The surface we are looking at belongs to a mobilization protein from Rhodobacterales. It is mostly helical, with a hydrophobic stretch of alanine, isoleucine, leucine and phenylalanine, bordered by lysines, histidines and aspartates, and a loop that carries an arginine.

Here is the target: MTRRPPEEQLAELERKEAQLKARIQKKRAEVKSKNRRQDTRKKIIAGAIVLEHAEHDQFFANTLEKLLKKHVTRPEDRKLFDL

And here is our starting design, a helical minibinder of 77 residues: MSELEKELERKLDEAAKLAKKRGFNPKKTLEPVYAAIYLIFLYGEDNGESKDHNLKIAIEFVDDFIEQLKEAIKARQ

This is the structural model for those sequences.
Amino acid sequence: MTRRPPEEQLAELERKEAQLKARIQKKRAEVKSKNRRQDTRKKIIAGAIVLEHAEHDQFFANTLEKLLKKHVTRPEDRKLFDL
Amino acid sequence: MSELEKELERKLDEAAKLAKKRGFNPKKTLEPVYAAIYLIFLYGEDNGESKDHNLKIAIEFVDDFIEQLKEAIKARQ
Repeated sequence: MTRRPPEEQLAELERKEAQLKARIQKKRAEVKSKNRRQDTRKKIIAGAIVLEHAEHDQFFANTLEKLLKKHVTRPEDRKLFDL
Repeated sequence: MSELEKELERKLDEAAKLAKKRGFNPKKTLEPVYAAIYLIFLYGEDNGESKDHNLKIAIEFVDDFIEQLKEAIKARQ
């Protein structure tokens, strides 16, 4: 059993704590990235349903157009939808 | 449950009953409405909007849809 000065033992524990904190931060970023990918997929699926239905139902298309004209505010996005 | 959530649920129920009473399939009629509401919430959350903000937009959308559904019913008569 090695007798090390308390200062060296503390430094070793602080180094291990920093390493663990770095691993936790990396894992949190991975979870966040996964959540973003899932949210993107949900938007694509729901958007496909909405846009496909609008092609075949003029009353729904009129309702959707009102929504987009009112709530899409960025100029580049408005241009994308011909608003 | 908030008052806005209750209002949204009431209006969705109104749309379903109106569709059913007039011979429309309520599930088919509301499927894209639910998808649009889902997109409203996802888009608003992405932009940092409050839940109440998104609920108000959803309620406006359903109100507009109900009016369009009423017009479709009148044209059928």

Every structure here is computed, and every effect on binding is a judgment drawn from the predicted interface, with nothing measured. Each round mutates the best design so far, which we call the incumbent.

In the first round, serine in place of Phe65, on the binder's third helix, is predicted to strengthen binding greatly. The starting design cannot be placed on the target with any confidence, whereas this one can. Yet Ser65 only grazes the target's Thr63. Perhaps phenylalanine obstructs this arrangement, but without a reliable earlier structure that is a guess. The serine variant becomes the incumbent.

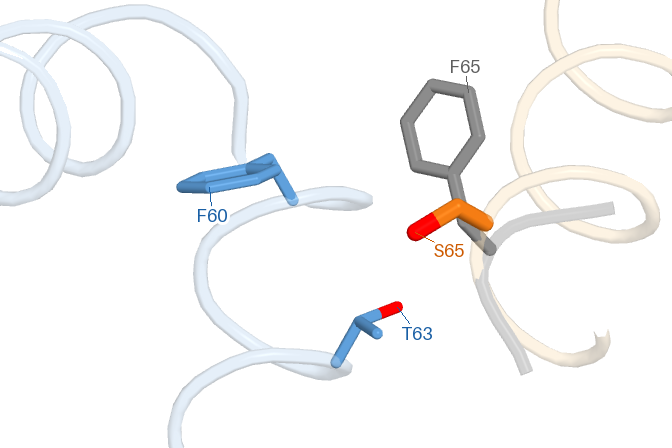
Serine in place of binder Phe65, with the old side chain gray, the new one orange, and target Phe60 and Thr63 blue. Here and below, any dashes link polar atoms that lie close in one sampled model; only those that persist from model to model count as bonds in the text.

Round two puts alanine in place of Gln68, one turn along, and the design ranks higher. The glutamine lies against the target's Phe59 and Phe60 and hydrogen-bonds to Thr63 and the Phe60 backbone. Alanine keeps only Phe59, but the binder's Ala72 and Ala75 now reach that ring too, while its Leu39 leaves target Val50. A small side chain may let the helix settle against Phe59, outweighing the lost hydrogen bonds. We carry Ala68 forward.

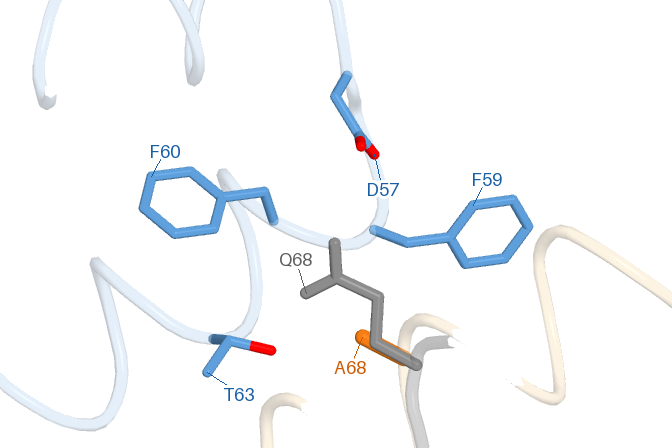
Alanine in place of binder Gln68, with target Asp57, Phe59, Phe60 and Thr63.

Next, tyrosine in place of Asn54, early in the third helix, is predicted to be strongly deleterious. The asparagine just brushes the target's His71, and tyrosine finds no lasting partner. The binder's second helix gains contacts with target Lys43 but loses others with Ala46, Ile49 and Val72. That suggests an indirect disturbance from the bulky ring, and we keep the incumbent.

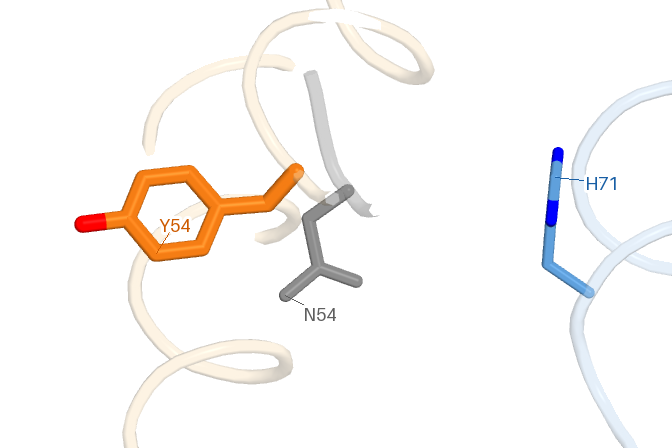
Tyrosine in place of binder Asn54, with target His71.

Round four combines serine in place of Ala35, on the second helix, with valine in place of Ile57 and tyrosine in place of Ser65, on the third. The design ranks far lower and is dropped. On the target, serine still meets Ala46 and Ile49, valine keeps His71 but loses Lys70, and tyrosine hydrogen-bonds to Asp57 while covering Phe59, Phe60 and Thr63. Meanwhile, binder Tyr43 loses target Val72 and Thr73. That loss at the loop may matter, but we cannot blame any single mutation.

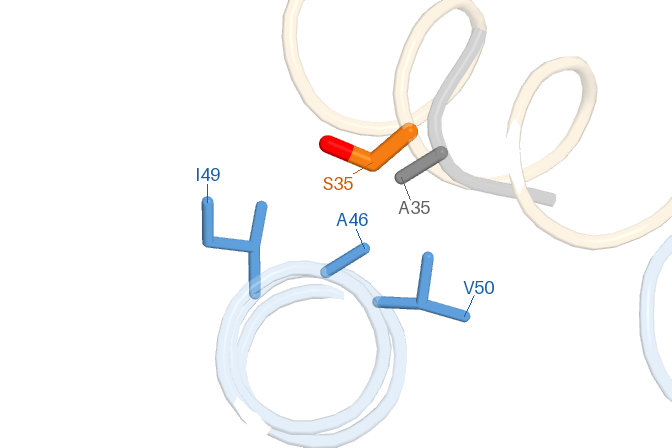
Serine in place of binder Ala35, with target Ala46, Ile49 and Val50.

Round five changes the second helix: alanine in place of Pro32, serine in place of Ala35 and alanine in place of Leu42. Together they are predicted to stabilize the complex. Each position keeps its target partners: His53 and Phe60 for 32, Ala46 and Ile49 for 35, and Lys43 for 42. The gains lie elsewhere. Binder Arg22 forms a salt bridge with target Asp57, binder Phe24 rests on that same aspartate, and binder Thr29 hydrogen-bonds to target His53, although binder Ala75 eases off target Phe59. Removing a proline may relax the helix, but the credit belongs to the set, and all three enter the incumbent.

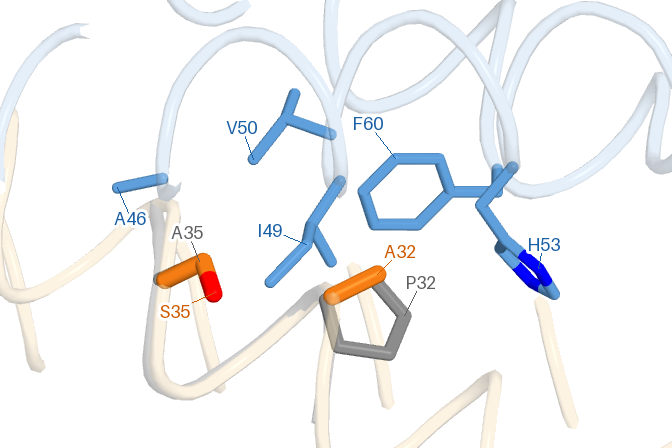
Alanine in place of binder Pro32 and serine in place of Ala35, with target Ala46, Ile49, Val50, His53 and Phe60.

With aspartate in place of Asn47, at the end of the second helix, round six is predicted to weaken binding severely. The asparagine lies against the target's Arg74 and hydrogen-bonds to it. You might expect an acid to suit arginine, yet the variant has no dependable placement. An extra charge beside the binder's Asp46 could be unfavorable, though the contacts do not settle it. Asn47 stays.

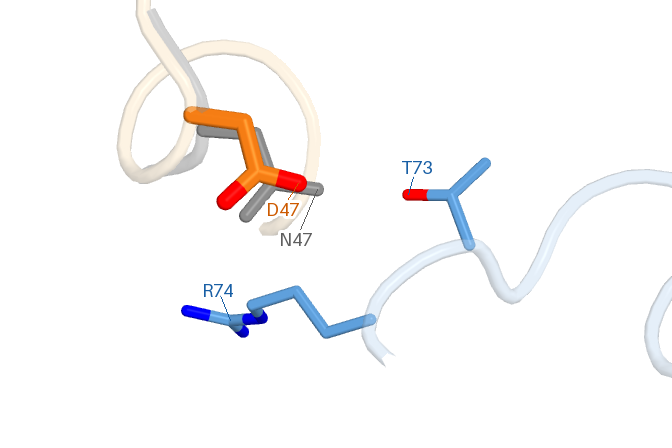
Aspartate in place of binder Asn47, overlaid on the incumbent's pose, with target Thr73 and Arg74.

In round seven, asparagine in place of Thr29, early in the second helix, is predicted to be neutral. Threonine's hydrogen bond to the target's His53 gives way to glancing contacts with His53, Asp57 and Phe60. That bond appears dispensable, but a tie leaves the incumbent standing.

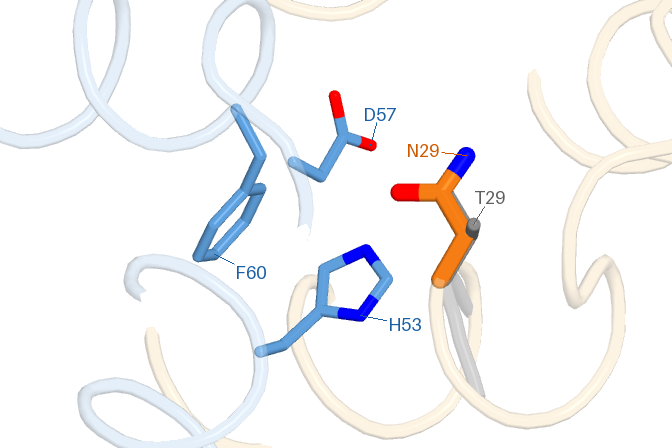
Asparagine in place of binder Thr29, with target His53, Asp57 and Phe60.

Round eight tries isoleucine in place of nearby Glu31, and the ranking hardly moves. Both side chains lean on the target's Ile49. Glutamate's methylene groups may already supply what this contact needs, and we keep Glu31.

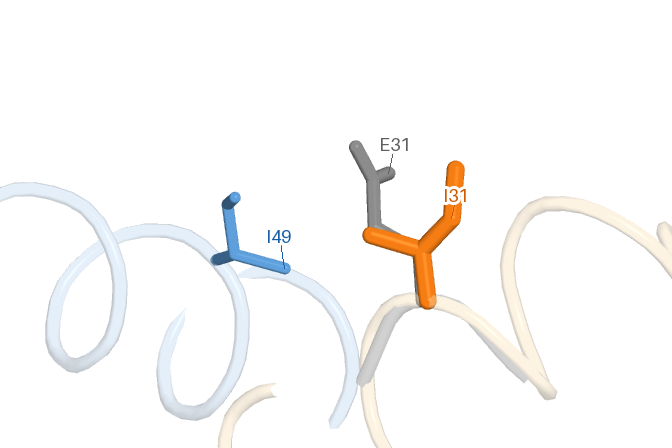
Isoleucine in place of binder Glu31, with target Ile49.

Round nine brings phenylalanine in place of Ile40, on the second helix, with leucine in place of Ala72 and threonine in place of Ala75, on the third. This variant is predicted to bind much more weakly. On the target, phenylalanine extends beyond Leu67 to Leu64 and Leu68, leucine keeps Phe59, and threonine loses a faint touch on that ring. Elsewhere, packing contacts with target Lys43, Ile49 and Arg74 disappear, despite a new backbone hydrogen bond involving Arg74. The added bulk may unseat the binder, and none of the three is kept.

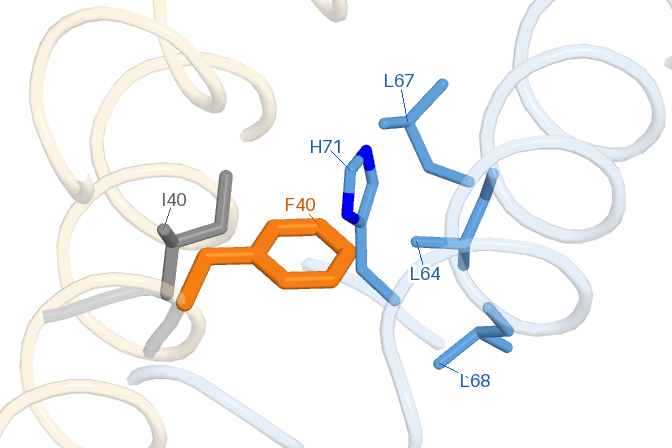
Phenylalanine in place of binder Ile40, with target Leu64, Leu67, Leu68 and His71.

In round ten, the third helix takes serine in place of Asn54, valine in place of Ile57 and tyrosine in place of Ser65. The result ranks about level with the incumbent, which stays. Position 54 has no stable target contact either way, and valine retains target His71. Tyrosine again reaches the target's Asp57 and both phenylalanines, while binder Arg22 loses its salt bridge and Thr29 its hydrogen bond, so gains and losses may cancel. Notice that all three mutations from round four are present here. Their cost seems to depend on the surrounding sequence.

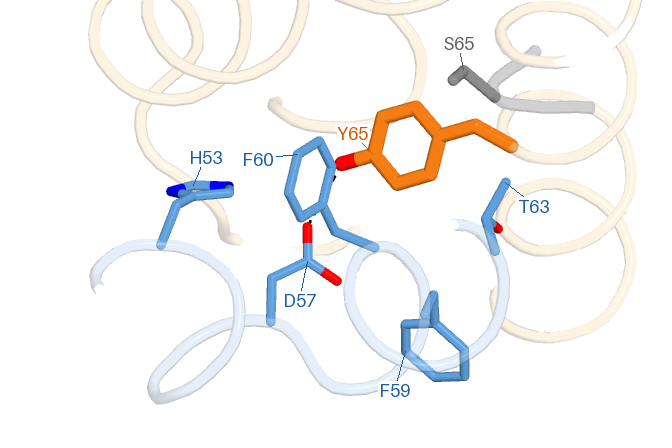
Tyrosine in place of binder Ser65, with target His53, Asp57, Phe59, Phe60 and Thr63.

Round eleven puts arginine in place of Lys28, proline in place of Ala36 and asparagine in place of Leu39, all on the second helix. The combination is predicted to destabilize the complex badly. In the incumbent, the first two positions skim the target's His53 and Val50, respectively, and the leucine sits against its Lys43 and Ala46. The variant cannot be positioned reliably and is discarded. A proline in mid-helix and a polar group at a hydrophobic contact are both plausible causes.

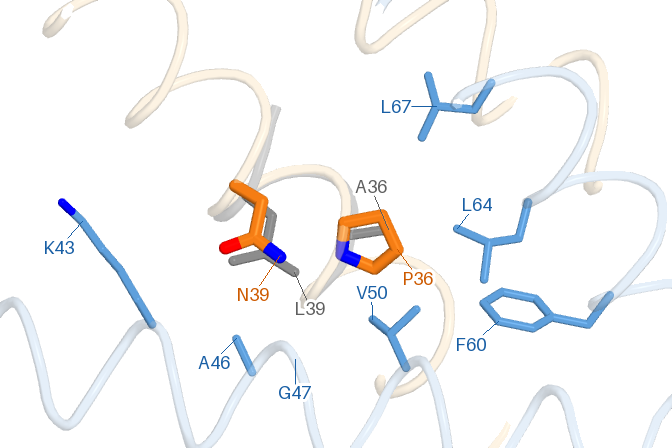
Asparagine in place of binder Leu39 and proline in place of Ala36, overlaid on the incumbent's pose, with target residues including Lys43, Ala46 and Val50.

For round twelve we have alanine in place of Ser35, threonine in place of Asn47 and, on the third helix, lysine in place of Glu71. Predicted binding is essentially unchanged. Positions 35 and 71 keep their target partners, Ala46 and Ile49 for one and Phe59 for the other. Threonine still rests on target Arg74 without the hydrogen bond, so losing that bond alone probably does not explain the aspartate result. Nothing is carried forward.

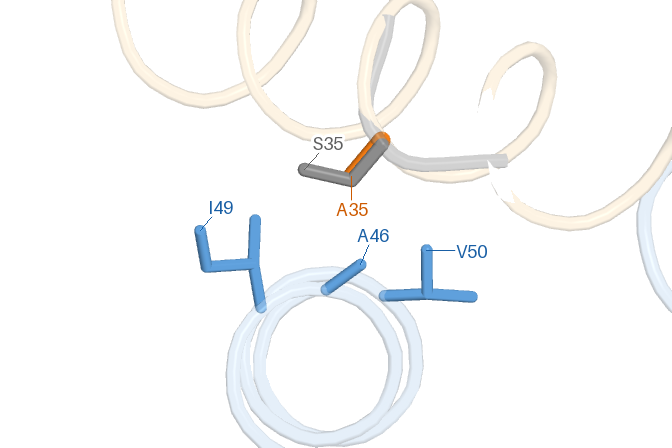
Alanine in place of binder Ser35, with target Ala46, Ile49 and Val50.

Round thirteen, arginine in place of Glu60 on the third helix, ranks far lower. Glutamate makes a salt bridge with the target's Lys70 and a hydrogen bond with its His71. Arginine gives up both and brings a positive charge close to that lysine, and binder Tyr43 also loses hydrogen bonds to target Arg74 and Asp77. Charge repulsion is the likely reason, and Glu60 remains.

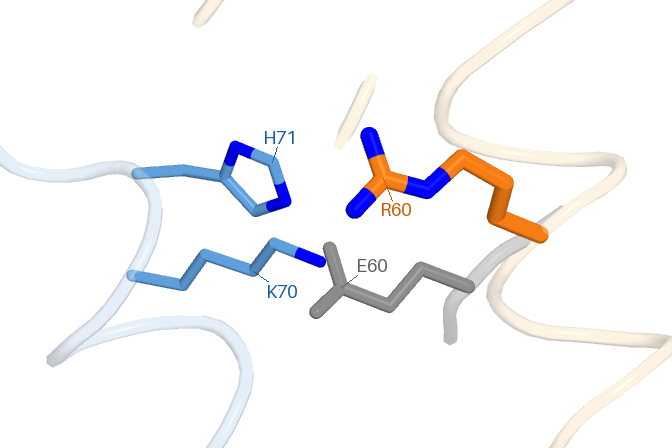
Arginine in place of binder Glu60, with target Lys70 and His71.

Round fourteen tests valine in place of Ile57 alone, and it is predicted to be neutral. Both residues contact the target's His71, so isoleucine's extra carbon seems to add little in this setting. The incumbent is unchanged.

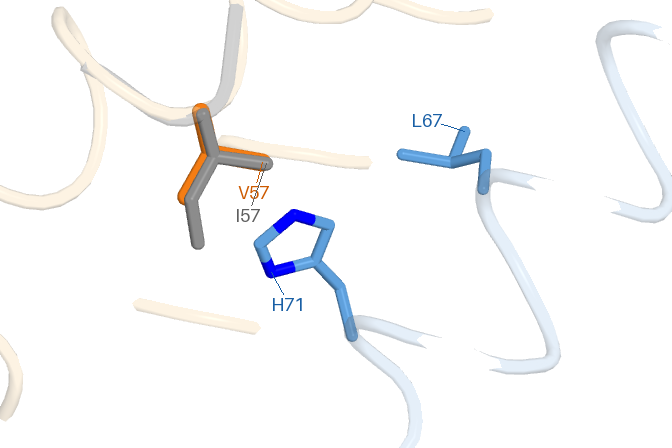
Valine in place of binder Ile57, with target Leu67 and His71.

Aspartate in place of Glu60, in round fifteen, leaves predicted binding about where it was. The shorter acid preserves the salt bridge to target Lys70 and the hydrogen bond to His71, and binder Asp64 now pairs with that lysine too. Set beside the arginine result, this suggests that charge matters more than length. We stay with glutamate.

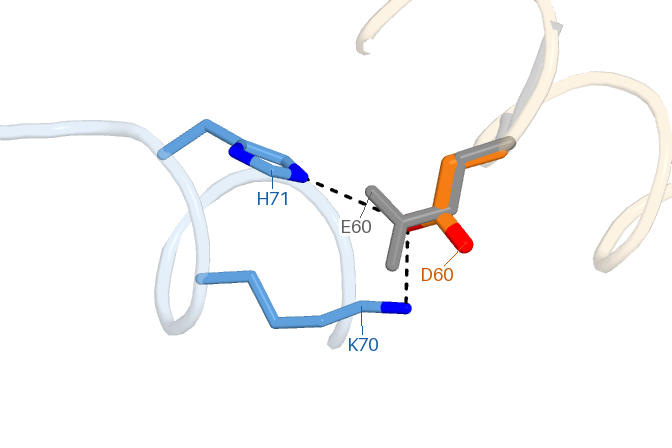
Aspartate in place of binder Glu60, with target Lys70 and His71.

In round sixteen, arginine in place of Lys28 ranks alongside the incumbent and is not adopted. Lysine only skims the target's His53, while arginine forms a salt bridge with its Glu52. A charge pair at the rim may be worth little in competition with water. This also points toward the proline, the asparagine or both as the trouble in round eleven.

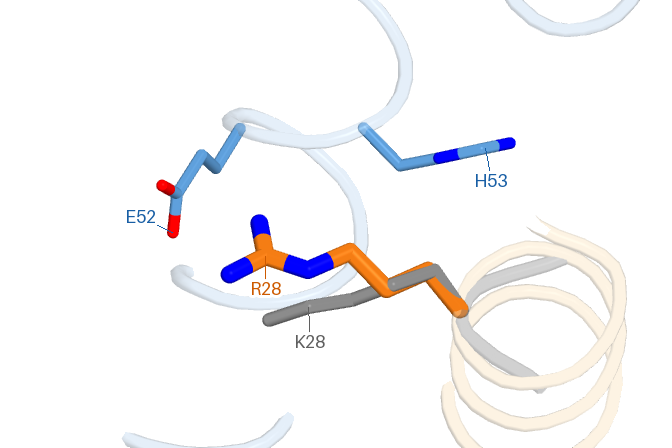
Arginine in place of binder Lys28, with target Glu52 and His53.

Round seventeen puts valine in place of Phe61, in the middle of the third helix, and is predicted to weaken binding sharply. The phenylalanine spans the target's Phe60, Thr63 and Leu67, and with valine no trustworthy arrangement emerges. Valine is probably too short to fill that space, so Phe61 stays.

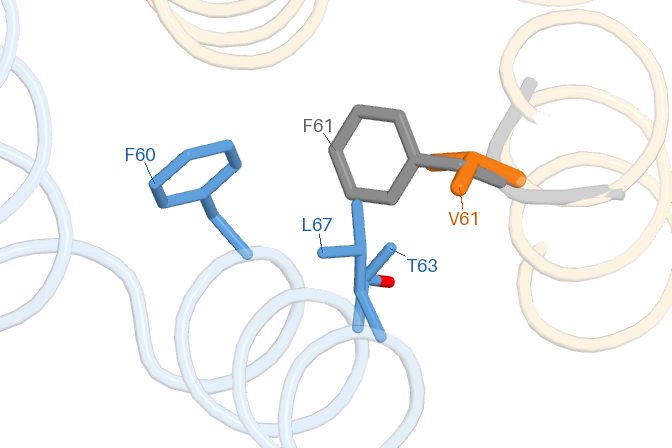
Valine in place of binder Phe61, with target Phe60, Thr63 and Leu67.

The best design is therefore the one from round five, carrying Ala32, Ser35, Ala42, Ser65 and Ala68. It ranks far higher than the start, and its interface is predicted with confidence.

Here is its sequence: MSELEKELERKLDEAAKLAKKRGFNPKKTLEAVYSAIYLIFAYGEDNGESKDHNLKIAIEFVDDSIEALKEAIKARQ

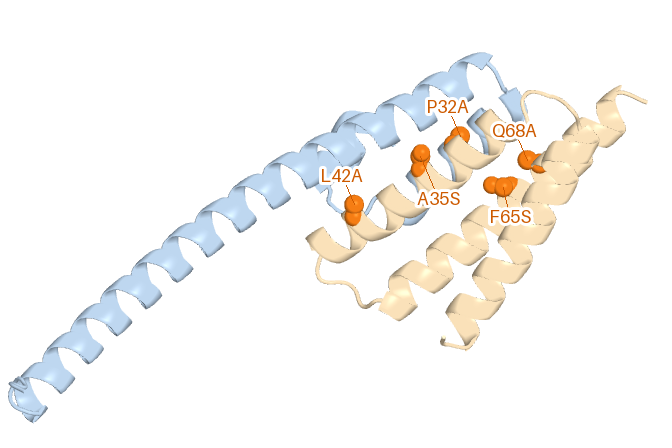
The whole final complex, with the target pale blue, the binder pale orange, and side chains that differ from the start as orange spheres.

So what does this target want? The predictions favor a large hydrophobic side chain at binder position 61, here phenylalanine, against target Phe60, Thr63 and Leu67. Next door, at 60, they favor an acid of either length facing target Lys70 and His71. At 68 they prefer alanine to glutamine beside target Phe59, and they favor Ala32, Ser35 and Ala42 as a set, although alanine also appears acceptable at 35. At 65, serine is much preferred to the original phenylalanine, but tyrosine is tolerated in one combination, so size alone is not the rule.

At the target's loop, the modelled interface uses binder Tyr43 for packing and hydrogen bonds and Asp46 for a salt bridge to target Arg74, though neither is tested by mutation. Binder position 47 appears to suit an uncharged polar residue, while 28, 29, 31 and 57 each tolerate the single substitution tried.

The predictions argue against a positive charge at binder position 60, a small side chain at 61, aspartate at 47 and tyrosine at 54. Less certainly, because those mutations come in groups, they also discourage proline at 36, a polar residue at 39, and extra bulk across 40, 72 and 75.